# Substitutions in a nanobody against an McjB domain protein

The target was the microcin J25-processing protein McjB C-terminal domain-containing protein from Actinomycetes.

Target sequence: MNRPLDAARPRLSPRRRLPARTAVAAACLLARLSPRHLRAVLSLLRRGARPATHDQALAARRDVTATSTLCAGRYCLQRSLAVVLLCRLRGTWPAWCTGVRMPPFAAHAWVEVDGRPVGEPEDVATYHVLITVPPK

Starting nanobody, numbered sequentially along the chain: QVQLVESGGGLVRPGGSLRLSCAASGSILDYDSVGWYRQAPGKQRELVARIFISGIIDYADSVKGRFTISRDNAKNAVYLQMNSLKPEDTAVYYCNARGFFRPDGDYWGQGTQVTVSS

Predicted complex (target, then binder):
């Protein structure tokens, strides 16, 4: 059975697609950084941004996954970074998070608004947070 | 990349103590976790203790209350204090530094032998 949702939504307009692709490219570069350097860079980039609403973060997440098969798949670090960067281009900042679950062991990266993971399975809320860069 | 060098292994009688040290050539803060694993002859390598970058500590059930992991960020070192040692603790102990989101995996030391025997 086909999933018609993606087929029913048109491709992003150039005005939405270009910023999302830019955020993904930058996210892939940032993903090479160590945890402490990534935290430092994101903390700097967060300056001047307003806290994102859940809808703003979710819209950014949908744009990122619509423009990148990498971010639609298993690359949670790159996806979460791209979402945060796209929100920043739009003047906002969600909380960026990494965390772990045990048992079984799993590591994940995501964004939150008001303590709620955005666009994630519900079990992500049970992860123990390792690193966060919240809005100011 | 980091190089890890373990020290402090040796022979000890049951009930004794040892302190393992792990010196890192690069910053241990560049990893999501640092810790200790062990491998006894004929067995798979198993987690002993690890410290996540957040400070959260994860111990194997078999060592809880007897072993204590710590790190010294200024000295770039990780320690494992092993008390009340038992013959079943006999293994090669490996220091590990792990990044969870990078495809190059994790980094291991050469190992140090711990033998608990009468």
């Amino acid at each position: 059975m086909n999933r018609p949702l993606d087929a029913a939504r048109p491709r992003l307009s150039p005005r939405r697609r270009l910023p999302a692709r830019t955020a993904v490219a930058a996210a892939c570069l940032l993903a090479r950084l160590s945890p402490r350097h990534l935290r430092a860079v994101l903390s700097l980039l967060r300056r001047g941004a307003r806290p994102a609403t859940h809808d703003q973060a979710l819209a950014a997440r949908r744009d990122v996954t619509a423009t990148s098969t990498l971010c639609a798949g298993r690359y949670c670090l790159q996806r979460s970074l791209a979402v945060v960067l796209l929100c920043r281009l739009r003047g906002t900042w969600p909380a960026w998070c990494t965390g772990v679950r045990m048992p079984p062991f799993a590591a994940h990266a995501w964004v939150e608004v008001d303590g709620r993971p955005v666009g994630e399975p519900e079990d992500v809320a049970t992860y123990h947070v390792l690193i966060t860069v919240p809005p100011k | 990349q980091v190089q890890l060098v373990e020290s402090g292994g040796g022979l000890v009688r049951p009930g004794g103590s040892l302190r393992l040290s792990c010196a890192a050539s690069g910053s241990i803060l560049d990893y999501d976790s640092v810790g200790w694993y062990r491998q006894a002859p004929g067995k798979q390598r198993e987690l002993v203790a690890r410290i996540f970058i957040s400070g959260i500590i994860d111990y194997a059930d078999s060592v809880k209350g007897r072993f204590t992991i710590s790190r010294d960020n200024a000295k770039n070192a990780v320690y494992l204090q092993m008390n009340s040692l038992k013959p079943e603790d006999t293994a090669v102990y490996y220091c590990n530094a792990r990044g969870f989101f990078r495809p190059d995996g994790d980094y291991w030391g050469q190992g140090t032998q711990v033998t608990v025997s009468s």

The complexes were modeled and the outcomes predicted from them, so neither was measured.

1. S54N, in CDR2, was predicted to stabilize the complex. Serine had rested against the target's Leu130; asparagine kept that contact and added a hydrogen bond to the backbone of neighboring Val129, probably thanks to its longer reach. The substitution entered the parent sequence, the best design so far.

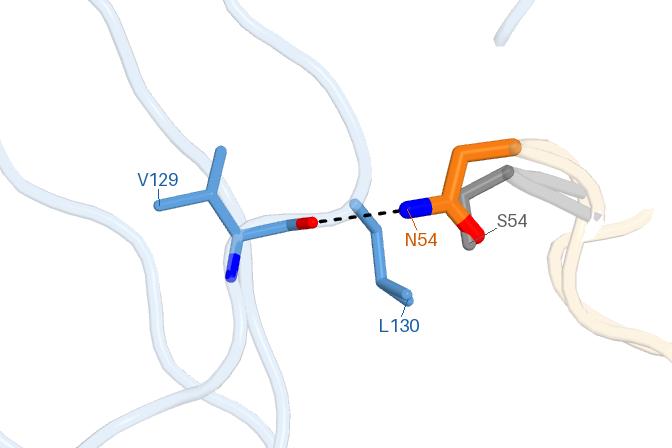
S54N beside target Val129 and Leu130, with the old side chain gray, the new one orange and target residues blue. The close-ups each come from a single predicted structure, whose polar contacts are dashed; some don't hold up in repeat predictions, and the text doesn't count them.

2. With I53A, also in CDR2, predicted binding was much weaker. Isoleucine had lain against target Pro35 and Ile131, whereas alanine made no lasting contact. Binder Asp30 also lost its hydrogen bond to target Ser34, and binder Phe101 its contact with target Ala109, suggesting that Ile53 helped seat the other loops.

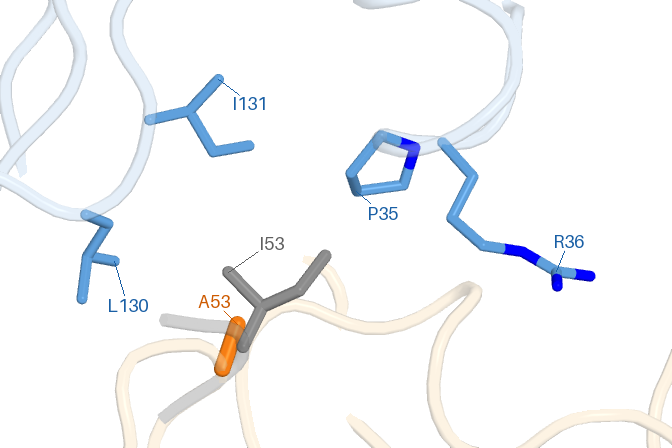
I53A with target Pro35, Arg36, Leu130 and Ile131.

3. The CDR2 variant I56L was expected to be a stronger binder and became the parent sequence. Isoleucine had only grazed the target's His128, while leucine settled against it. The two are the same size, so moving the branch farther from the backbone probably improved the fit.

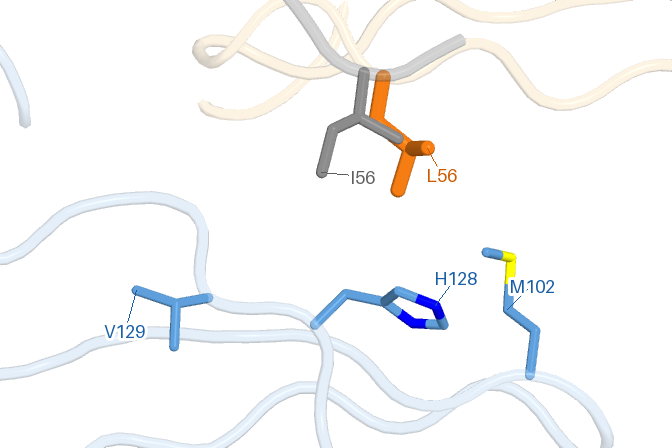
I56L near target Met102, His128 and Val129.

4. F100L, in CDR3, was predicted to destabilize the complex. The phenyl ring had spanned target Val100, Phe105, Ala107 and Leu130, and leucine held on to only Phe105 and Ala107. A smaller hydrophobic side chain apparently could not cover this broad nonpolar patch.

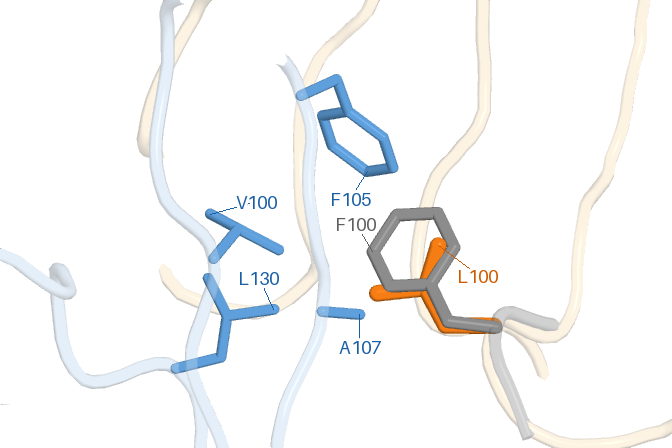
F100L among target Val100, Phe105, Ala107 and Leu130.

5. D30G, in CDR1, was far inferior by the score. Aspartate had sat against target Ser34, hydrogen-bonded to it and formed a salt bridge with Arg36. Glycine merely brushed this stretch, and a new hydrogen bond from binder Ser27 to target Arg36 evidently did not compensate.

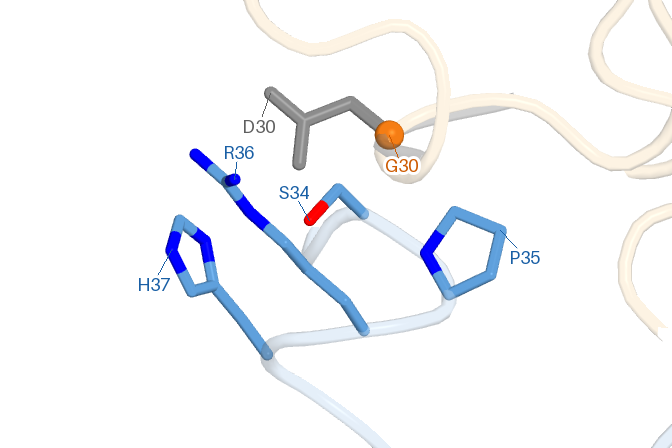
D30G alongside target Ser34, Pro35, Arg36 and His37.

6. Predicted binding was much weaker after F101Q in CDR3. Phenylalanine had nestled among target Cys76, Leu77, Thr98, Ala107, His108 and Ala109. Glutamine made only glancing contacts there, and binder Phe100 came away from target Leu130. A flexible, polar side chain seemed a poor replacement for the ring in this largely nonpolar site.

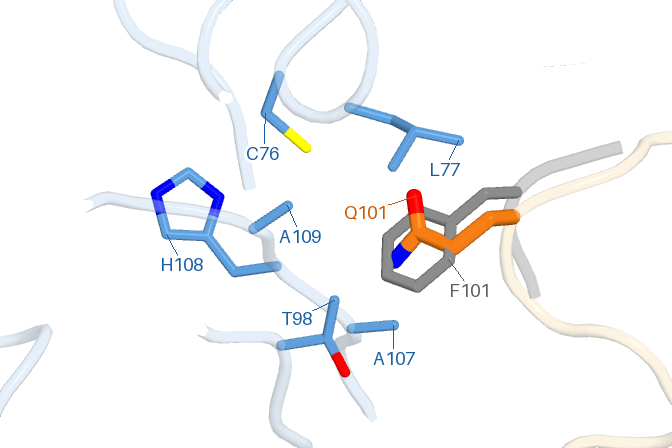
F101Q with target Cys76, Leu77, Thr98 and Ala107 to Ala109.

7. F101P was predicted to destabilize the complex severely. The modeling gave no reliable binding arrangement, so the new contacts could not be read. Proline removes the aromatic ring and constrains the backbone, and either might have mattered.

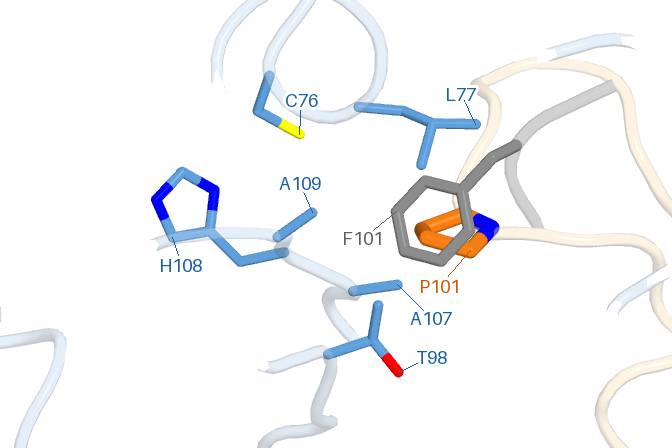
F101P with target Cys76, Leu77, Thr98 and Ala107 to Ala109.

8. G99R, in CDR3, gave stronger predicted binding and joined the parent sequence. Glycine had made no persistent contact. Arginine hydrogen-bonded to the backbone of target Arg32 and Leu33 and lay along Ser34 and Pro35, as suits a long side chain tipped with hydrogen-bond donors. Binder Asp32 also gained contact with target Pro35, and binder Arg102 a hydrogen bond to the target's Arg32 backbone, so the benefit may have been partly indirect.

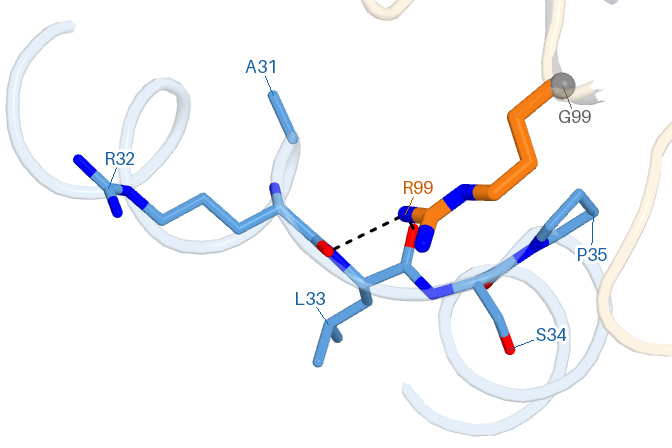
G99R beside the target segment from Ala31 to Pro35.

9. L56Y left predicted binding about the same, and leucine stayed. Tyrosine preserved the contact with target His128 and also reached Met102, but the extra packing brought no evident advantage.

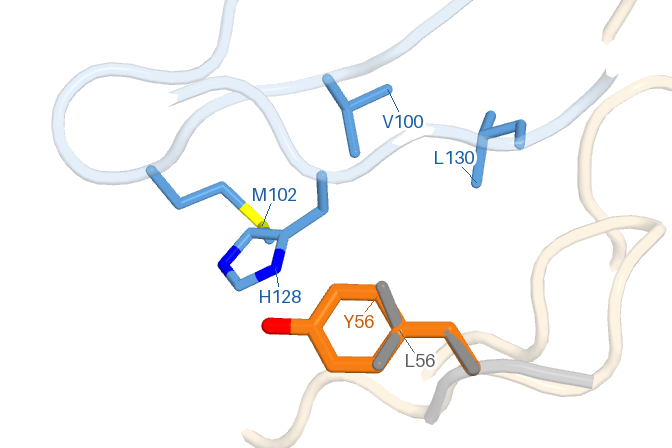
L56Y near target Val100, Met102, His128 and Leu130.

10. D32N, in CDR1, was level with the parent sequence by the score and was not adopted. Asparagine rested on target Pro35 as aspartate had, suggesting that the negative charge was dispensable here.

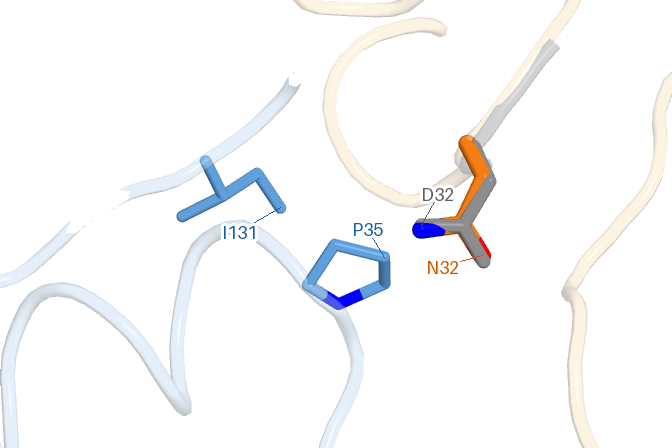
D32N with target Pro35 and Ile131.

11. I53A, retried in the updated parent sequence, was expected to be a weaker binder. Ile53 by now leaned only on target Ile131, and alanine lost that contact. The penalty was smaller than in trial 2, perhaps because the rest of the interface held this time.

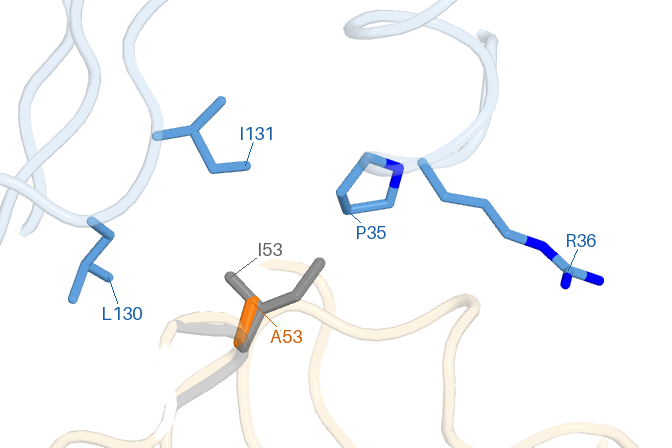
I53A near target Pro35, Arg36, Leu130 and Ile131.

12. The predicted stability of the complex was essentially unchanged by Y31H in CDR1, so tyrosine remained. Each ring only skimmed target Pro35, consistent with a peripheral position that contributed little.

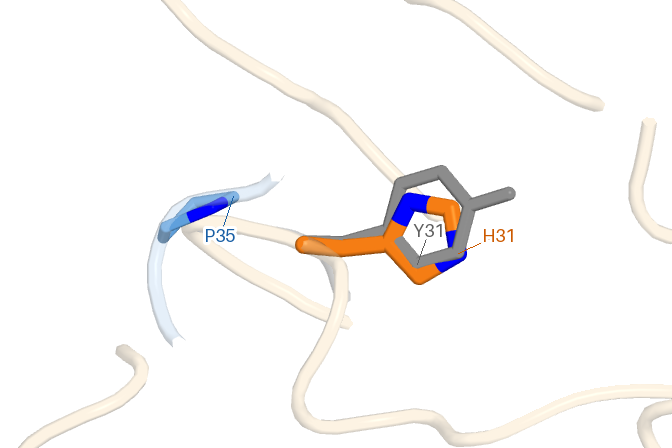
Y31H beside target Pro35.

13. D30W was inferior by the score. Tryptophan still lay against target Ser34 but gave up the hydrogen bond to it and the salt bridge with Arg36. The remaining packing may explain why it cost less than glycine had, although bulk did not replace the polar interactions.

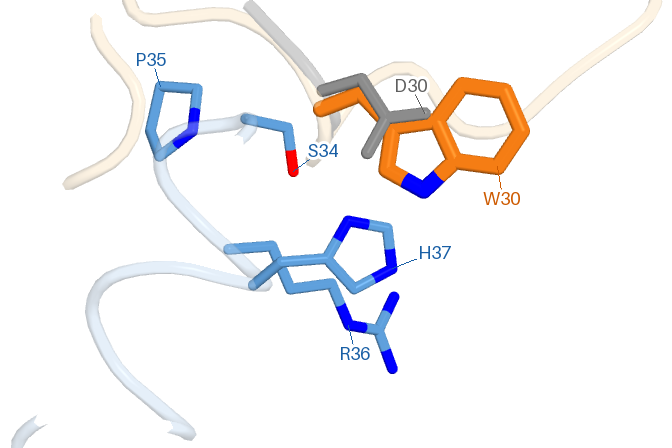
D30W alongside target Ser34, Pro35, Arg36 and His37.

14. The D32A variant was expected to be a much weaker binder. Aspartate had rested on target Pro35, but with alanine the nanobody could not be placed with any certainty. Since asparagine had been tolerated, lost size or polarity was a likelier cause than lost charge.

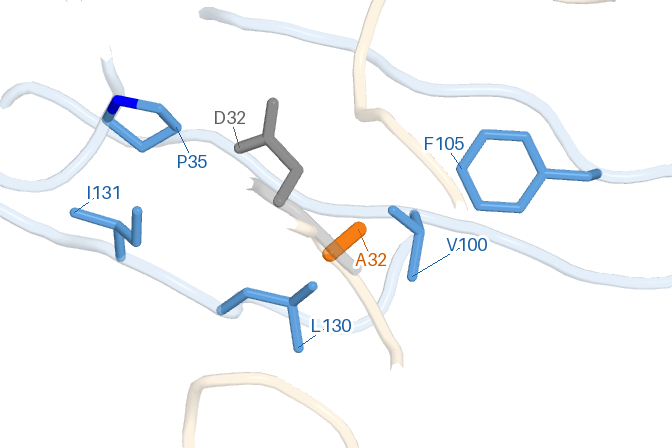
D32A with target Pro35, Val100, Phe105, Leu130 and Ile131.

15. D32G was predicted to destabilize the complex greatly. Glycine scarcely reached target Pro35, and binder Arg99 lost its packing against target Ser34. A side chain shaped like aspartate or asparagine may have both filled this space and steadied the neighboring loops.

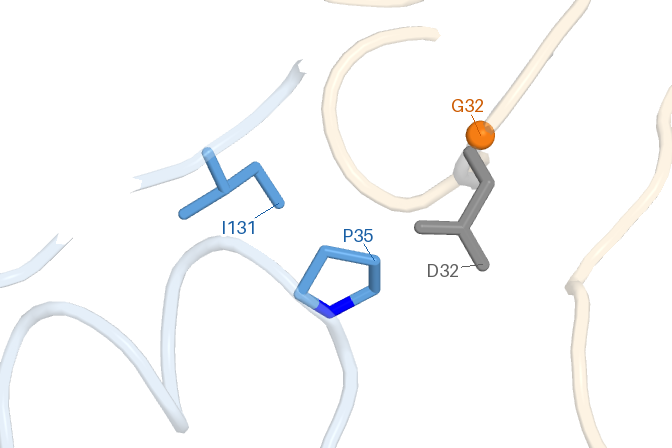
D32G near target Pro35 and Ile131.

16. F101T made predicted binding far weaker. Of the ring's target contacts, the short threonine retained only Cys76 and Ala107. Binder Arg99 also lost its hydrogen bonds to the backbone of target Arg32 and Leu33, which suggested that Phe101 helped hold CDR3 in place.

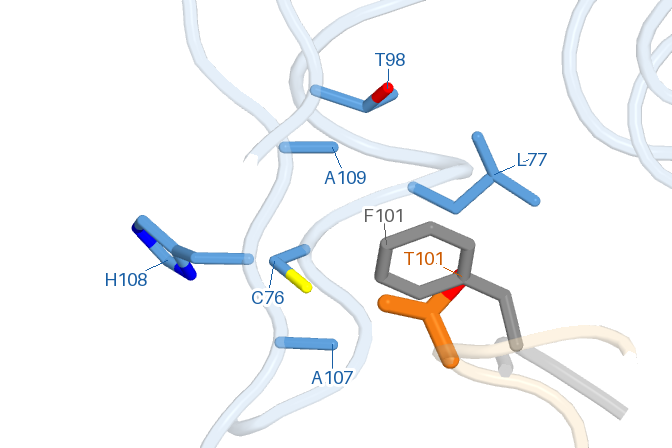
F101T with target Cys76, Leu77, Thr98 and Ala107 to Ala109.

17. By the score, R99L was comparable to the parent sequence, which kept its arginine. Leucine stayed against target Pro35 but lacked the backbone hydrogen bonds and the Ser34 contact, while binder Asp32 no longer rested on Pro35. The contacts did not explain why these losses were tolerated. Possibly the gain in trial 8 owed more to covering Pro35, or to replacing a flexible glycine, than to arginine's hydrogen bonds.

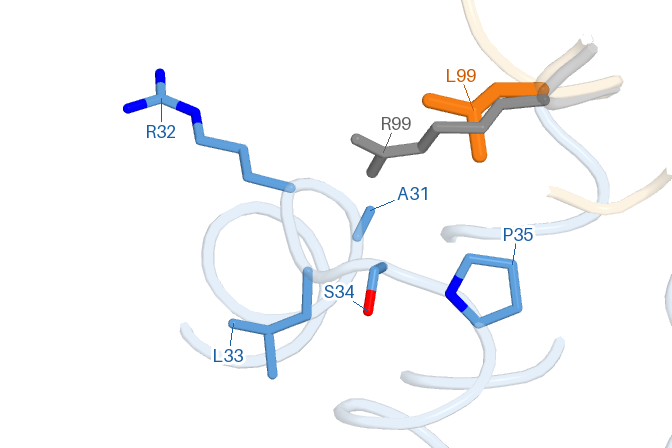
R99L beside the target segment from Ala31 to Pro35.

18. Predicted binding was weaker with F52H in CDR2. Phenylalanine had contacted target Val100, Met102, Phe105 and Leu130, and histidine lost Met102 and Phe105. Its smaller, more polar ring was probably less suited to this hydrophobic surface.

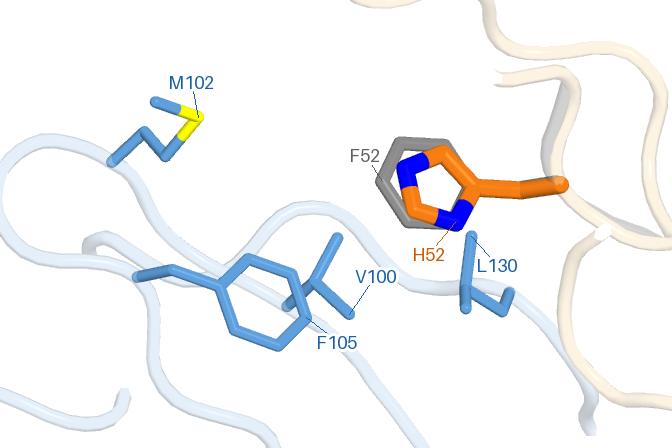
F52H among target Val100, Met102, Phe105 and Leu130.

The best design was the parent sequence established in trial 8, carrying S54N, I56L and G99R. It was far superior to the starting nanobody by the score, and its interface was modeled with confidence.

Final sequence: QVQLVESGGGLVRPGGSLRLSCAASGSILDYDSVGWYRQAPGKQRELVARIFINGLIDYADSVKGRFTISRDNAKNAVYLQMNSLKPEDTAVYYCNARRFFRPDGDYWGQGTQVTVSS

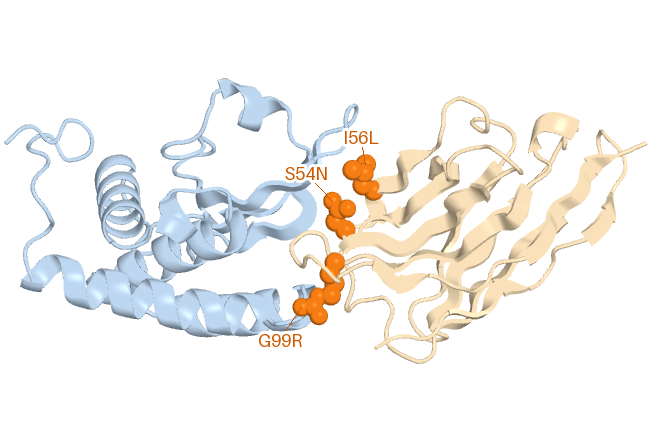
The final complex, with the target pale blue, the binder pale orange and the side chains that differ from the start as orange spheres.

The predictions favored a binder with an aromatic core: Phe101 in the site around target Cys76, Leu77 and Ala107, and Phe52 and Phe100 over target Val100, Phe105 and Leu130. Every smaller or more polar replacement tried there did worse, most sharply at position 101. Around that core, they favored Ile53 against target Ile131, Asn54 bonding to the backbone of target Val129, and leucine or tyrosine at 56 against target His128.

Along the target's stretch from Arg32 to Arg36, the predictions favored aspartate at binder position 30 for its hydrogen bond and salt bridge, aspartate or asparagine at 32, and a substantial side chain at 99, either arginine or leucine, to reach target Pro35. Binder position 31 accepted either ring tried. The changes to avoid were giving up the core phenyl rings, trading Asp30's polar contacts for bulk, and cutting back the side chains at positions 30, 32 or 53.